Designing a nanobody against a cytochrome c domain protein

The site on this cytochrome c domain-containing protein from Methylophilaceae poses a mixed chemical problem. Its helices present aromatic and aliphatic side chains, while a neighbouring loop carries lysines and exposed backbone. A binder has to cover nonpolar surface without stranding charges or polar groups away from water. All structures and binding outcomes here were computed, and none was measured.

Target sequence: MNGAPKFQNNRDWASIIKEGKIHVIAEAYNGVRKMPAKGGKPDLTLEDFSGALIYMVNASGGNWSTPTEQEYIKIKNKLSKLSSKK

Starting nanobody: QVQLVESGGGLVQAGGSLRLSCAASGFTSPIFSRHWYRQAPGKEREWVAAIIVPTGITHYADSVKGRFTISRDNAKNTVYLQMNSLKPEDTAVYYCNVEALFPSATFTEYWGQGTQVTVSA

Numbering is sequential along each chain and follows no antibody scheme. Mutations were always made in the binder, on the best design so far, called the template. The starting nanobody was the first template.

1. The P30->V + I31->F + P54->L + F102->W variant was predicted to bind far more weakly than the template. Binder P30 had rested against target F7, W13 and M56, and binder P54 against target A52, Y55 and M56. Losing two rigid prolines may have loosened the loops, but the variant could not be placed reliably enough to tell.

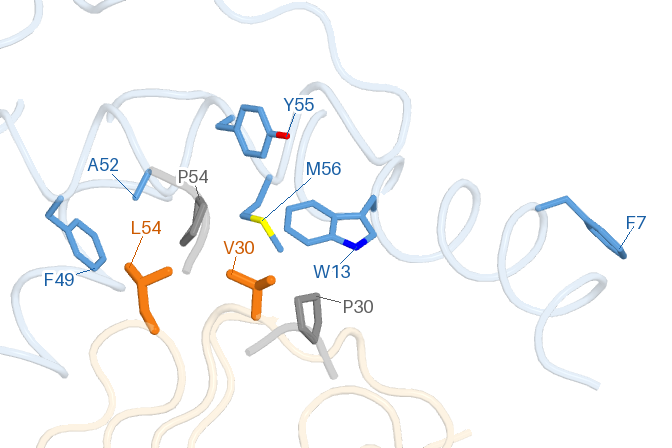
P30->V and P54->L near target F7, W13, Y55 and M56, with old side chains gray, new ones orange and target residues blue. Only one of the repeated predictions is pictured each time, with dashes for its possible hydrogen bonds; only those that persist from model to model count as bonds in the text.

2. Once V53->L + P103->E was introduced, the modelled interaction weakened, and the binder's position became uncertain. Binder V53 had made no lasting contact, while P103 had grazed target D12 and I16. A glutamate near that aspartate might have been repelled.

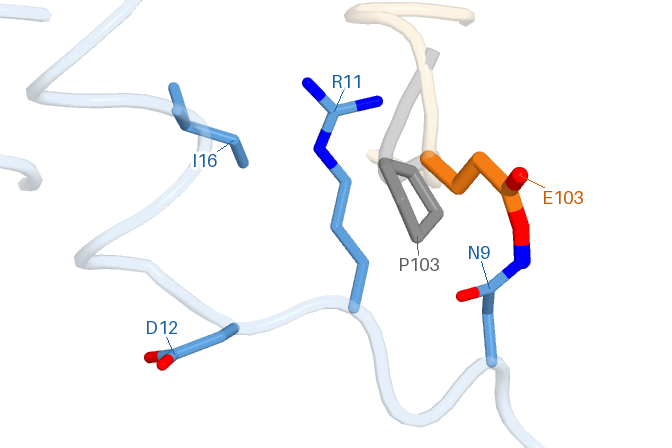
P103->E with target N9, R11, D12 and I16.

3. When H59->Y + E109->V was introduced, predicted binding stayed about the same, and the template was retained. Binder Y59 leaned more fully on target L44. V109 still touched target M35 but could not form the salt bridge to target K38. Either the bridge was worth little or the tyrosine made up for it.

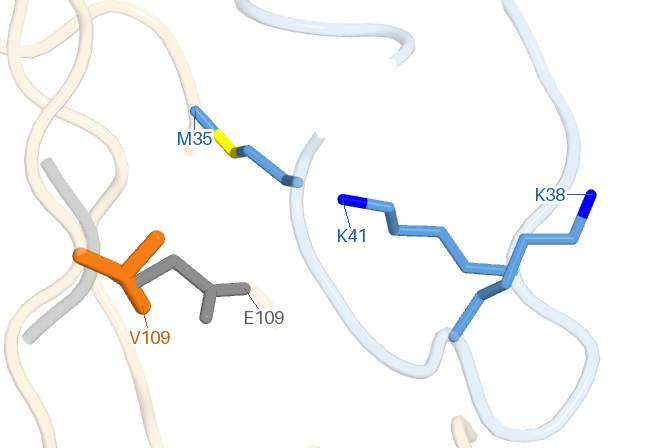
E109->V with target M35, K38 and K41.

4. With A50->L + P54->V included, the binder was expected to outbind the template, and it became the new one. In CDR2, L50 reached target L44, which alanine had not, while V54 kept proline's partners, target A52, Y55 and M56. The added nonpolar contact plausibly helped, although binder F107 lost touch with target M35.

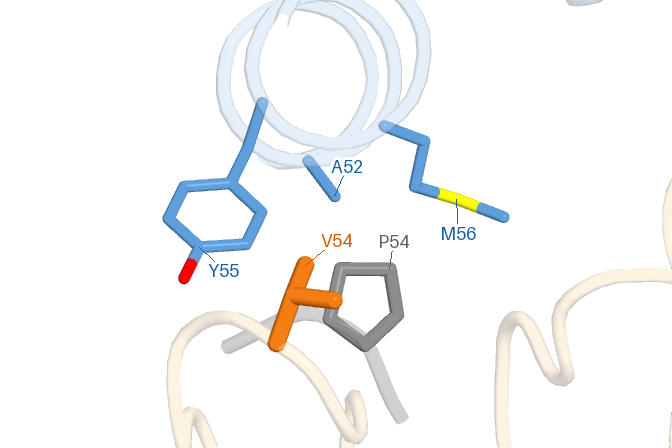
P54->V with target A52, Y55 and M56.

5. The F32->Y + L101->F variant held the target far more loosely in the prediction. Binder Y32 kept the same neighbours, target L44, F49, A52 and M56, but brought a hydroxyl into that oily setting. F101 added target L53, yet binder V54, T55 and E109 each lost a contact. Hydroxyl burial or crowding could have been responsible.

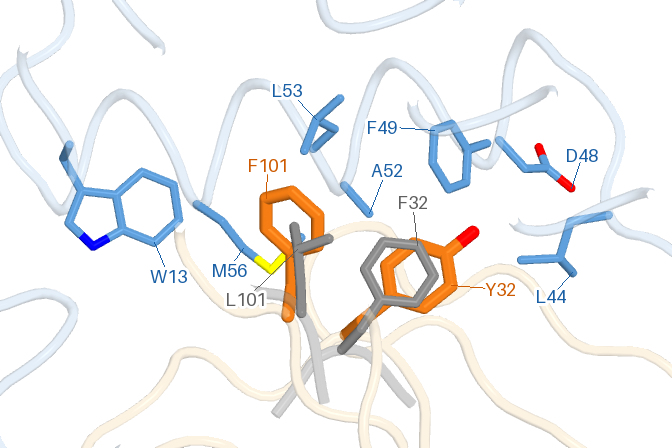
F32->Y and L101->F with target W13, L44, F49, A52, L53 and M56.

6. Making H35->G + L50->F + T55->N + S104->G sent predicted binding sharply down. Binder G35 gave up histidine's contact with target K41, which F50 picked up, and N55 only brushed target A52. Binder E109 also lost its bridge to target K38. Two new glycines may have added costly flexibility.

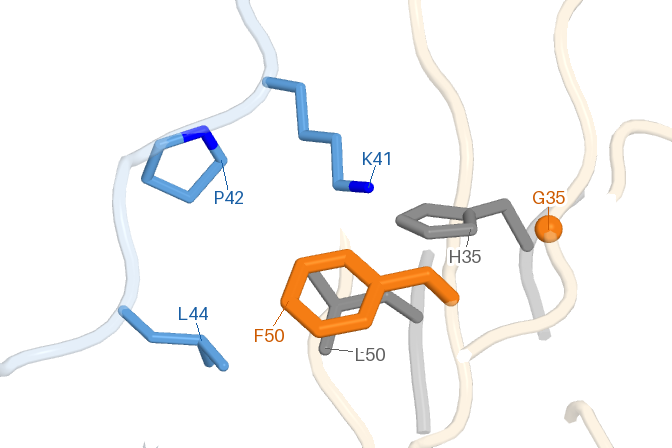
L50->F and H35->G with target K41, P42 and L44.

7. The T28->M + L101->F + F107->R + Y110->L variant showed weaker computed binding than the template. In CDR3, F107 had covered target A28, V32 and F49, whereas R107 lay by target M35 and close to the like charge of K41. The binder shifted, and F101 left target W13 and M56 for V32 and F49. Replacing a hydrophobic ring with a cation probably hurt.

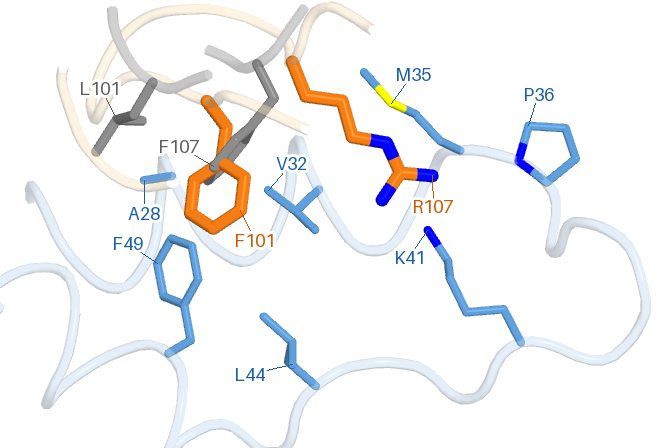
F107->R and L101->F with target A28, V32, M35, K41 and F49.

8. Once T55->A + Y110->D was introduced, the predicted interaction weakened greatly, and no dependable arrangement emerged. Binder T55 had touched target A52, while Y110 had no regular partner. Those contacts did not explain so large a drop.

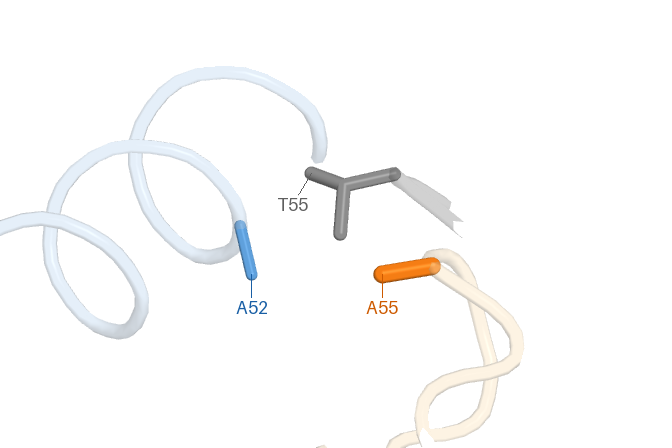
T55->A beside target A52.

9. When S29->H + L50->F + I52->R + F107->W was introduced, binding was predicted to be much weaker, with no trustworthy placement. Binder L50 and I52 had both met target L44, and F107 had lain on the target's patch around V32. Larger rings or a new charge may have been hard to accommodate there.

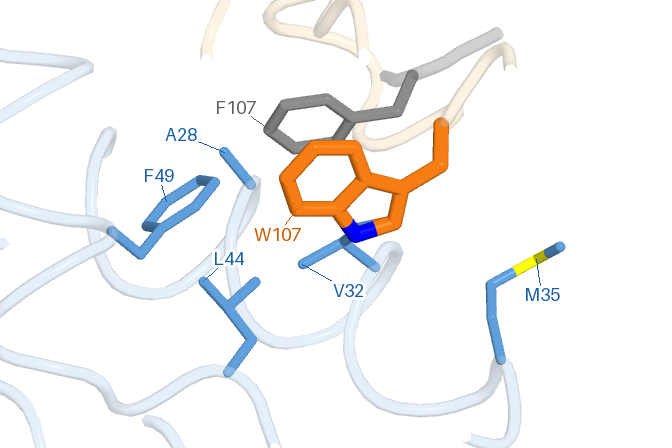
F107->W with target A28, V32, M35, L44 and F49.

10. With S29->F + V54->P + F102->G + E109->D included, the binder was expected to underperform the template. Binder P54 touched target Y55 and M56 but missed A52. The shorter D109 lost the bridge to target K38, and binder Y37 also left that lysine. No single mutation could be blamed.

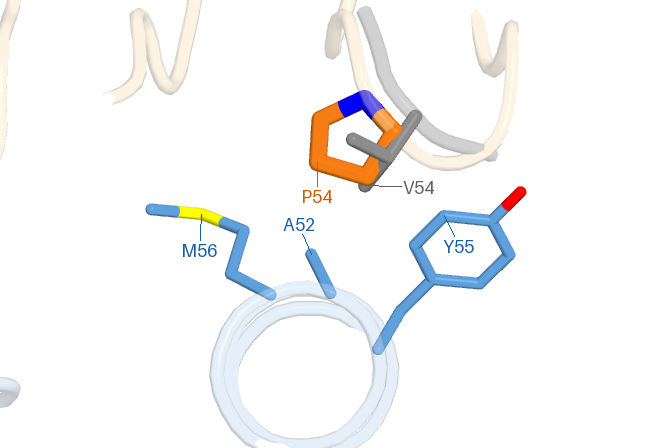
V54->P with target A52, Y55 and M56.

11. Once the I52->Y + V54->P + E99->L + L101->M variant was adopted, the binder was predicted to hold the target more tightly, and it became the template. Binder I52 had reached only target L44, but Y52 also spanned D48, F49 and A52, while P54 kept valine's partners. L99 traded a salt bridge with target K41 for nonpolar contact with V32 and M35. The flexible M101 added target L53 to W13 and M56. The binder resettled, bringing its F32 to target L53, H35 to target P42 and R45 to target K38. Broader hydrophobic coverage probably outweighed the lost charge pair.

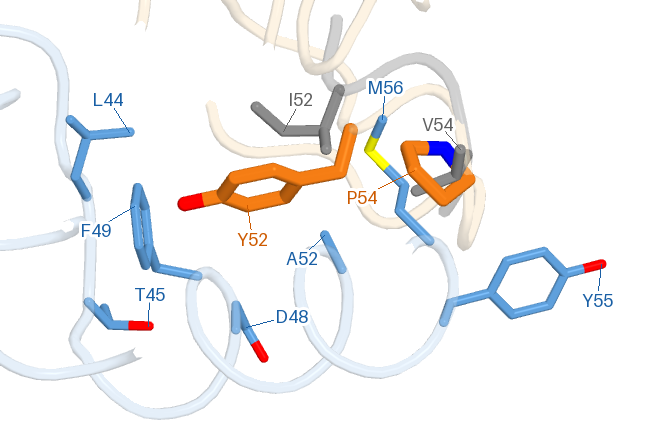
I52->Y and V54->P with target L44, D48, F49, A52, Y55 and M56.

12. Making S29->F + Y52->I + M101->L + F102->G drove computed binding far down. Binder I52 retained only target L44, and L101 only target W13. The binder moved, and its F32, H35 and R45 lost their recent gains. Positions 29 and 102 had no stable contacts before or after, which pointed toward the two reversions.

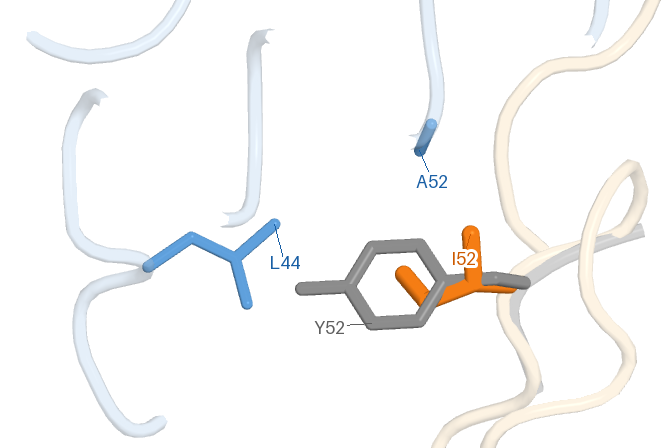
Y52->I with target L44 and A52, the old binder laid onto the new pose.

13. The S29->D + F32->W + Y52->Q + T55->A variant was predicted to bind much more weakly than the template. Binder W32 kept phenylalanine's partners, but Q52 held only target A52, and A55 scarcely reached the helix. The binder shifted, and its R45 lost a backbone hydrogen bond to target G40. Glutamine apparently could not replace the ring's broad face.

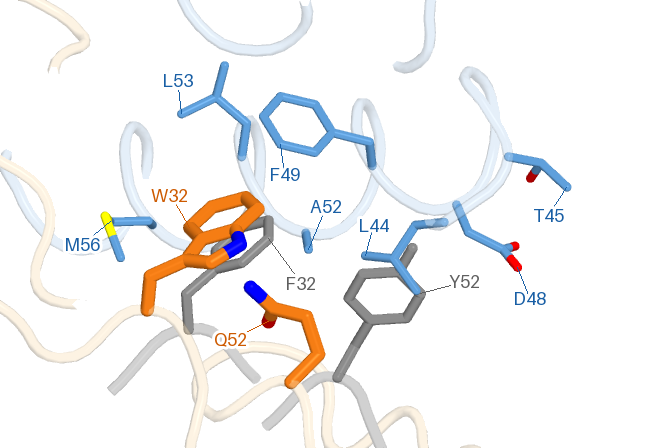
F32->W and Y52->Q with target L44, D48, F49, A52, L53 and M56.

14. Once Y52->I + T55->N + M101->L + F102->R was introduced, the modelled interaction weakened. Binder I52 again met only target L44, and L101 exchanged target W13 and L53 for F7. N55 still touched target A52, while R102 skimmed target F7 and I16. The shift in contacts resembled that of design 12, which shared both reversions.

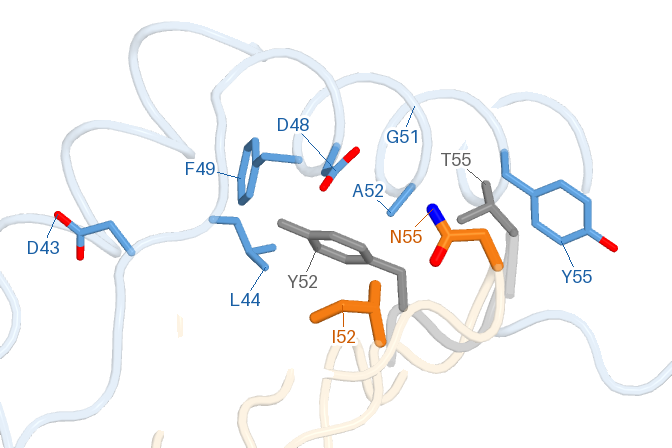
Y52->I and T55->N with target L44, D48, F49, A52 and Y55.

15. When F102->P + E109->D was introduced, predicted binding improved, and this became the template. Binder P102 lightly touched target W13, and D109 sat more firmly against target M35. Binder P30 gained target F7, while Y52 exchanged its packing against target L44 for a hydrogen bond to that residue's backbone. Proline may have stiffened CDR3, though the two mutations were not separated.

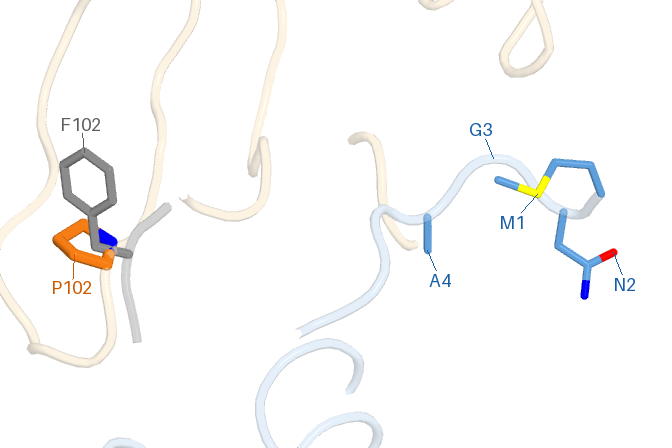
F102->P with target M1, N2, G3 and A4.

16. With P54->V + M101->L included, the binder was expected to fall short of the template. Binder V54 kept all of proline's partners, but L101 lost target L53, and framework W47 lost target K41. Valine had been part of an improvement in design 4, so leucine's shorter reach seemed the likelier cause.

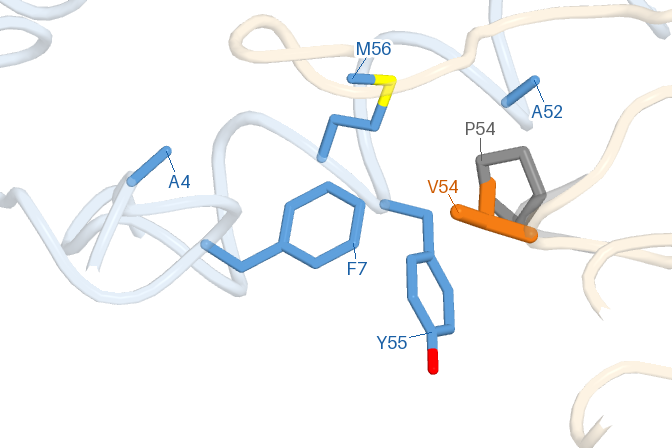
P54->V with target F7, A52, Y55 and M56.

17. The Y52->I + P102->R variant bound far more loosely in the model. Binder I52 touched only target L44 and could not supply the hydrogen bond. Binder F32, H35 and R45 lost target L53, P42 and K38, respectively, even with M101 present. R102 grazed target W13 as proline had, which implicated the tyrosine's loss without clearing the arginine.

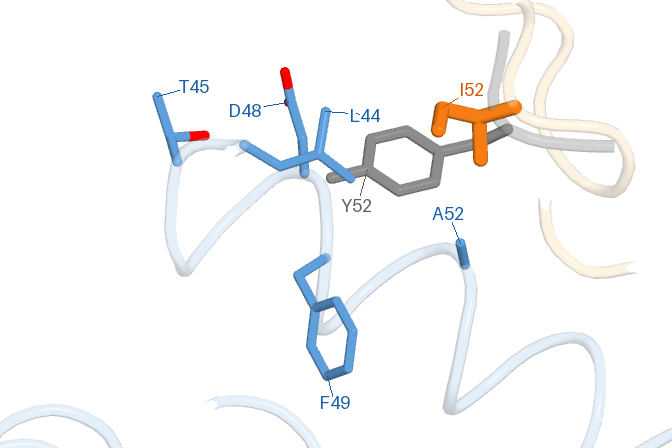
Y52->I with target L44, T45, D48, F49 and A52.

18. Making L99->T + P103->D lowered predicted binding. The smaller, polar T99 only brushed target V32 and M35. Binder D103 left proline's partners, target D12 and W13, for R11, consistent with an acid avoiding another acid. A few new contacts elsewhere apparently did not compensate.

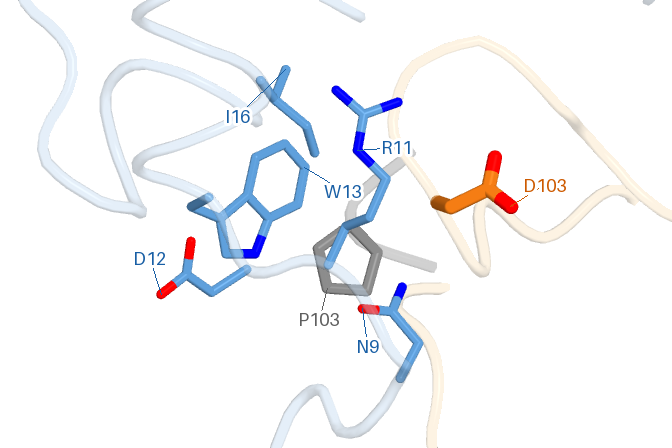
P103->D with target R11, D12, W13 and I16.

Design 15 was the best overall, with a confidently modelled interface and far better predicted binding than the start. It carried A50->L + I52->Y + E99->L + L101->M + F102->P + E109->D, with position 54 back at proline.

Final nanobody: QVQLVESGGGLVQAGGSLRLSCAASGFTSPIFSRHWYRQAPGKEREWVALIYVPTGITHYADSVKGRFTISRDNAKNTVYLQMNSLKPEDTAVYYCNVLAMPPSATFTDYWGQGTQVTVSA

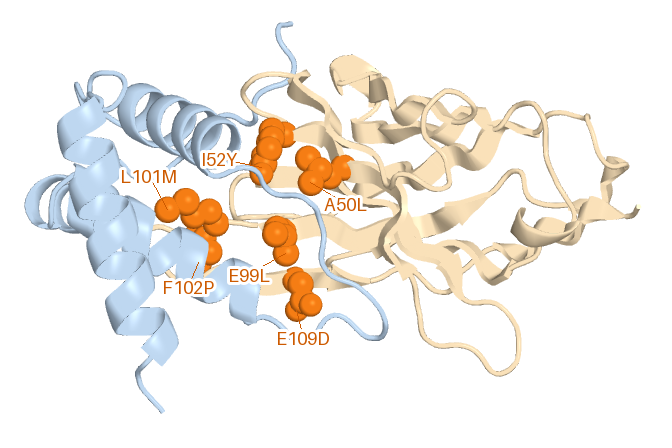
The final complex, with the target pale blue, the binder pale orange and side chains that differ from the start as orange spheres.

The predictions favored broad nonpolar coverage of the target's helices, although every design combined mutations, so single preferences remain inferences. The best supported was binder Y52, with its ring against target D48, F49 and A52 and a hydrogen bond to the L44 backbone. Binder F32 and a flexible M101 suited the surface around target L53 and M56, while L99 and F107 covered target V32 and M35. Compact nonpolar residues served at binder 30, 54 and 103, with threonine at 55. Framework R45 and W47 held the target's lysine-bearing loop, and neither original salt bridge was needed in the final model.

The predictions disfavored designs that replaced Y52, enlarged F32, put phenylalanine at binder 50 or 101, placed arginine or tryptophan at 107, or set an acid at 103 near target D12.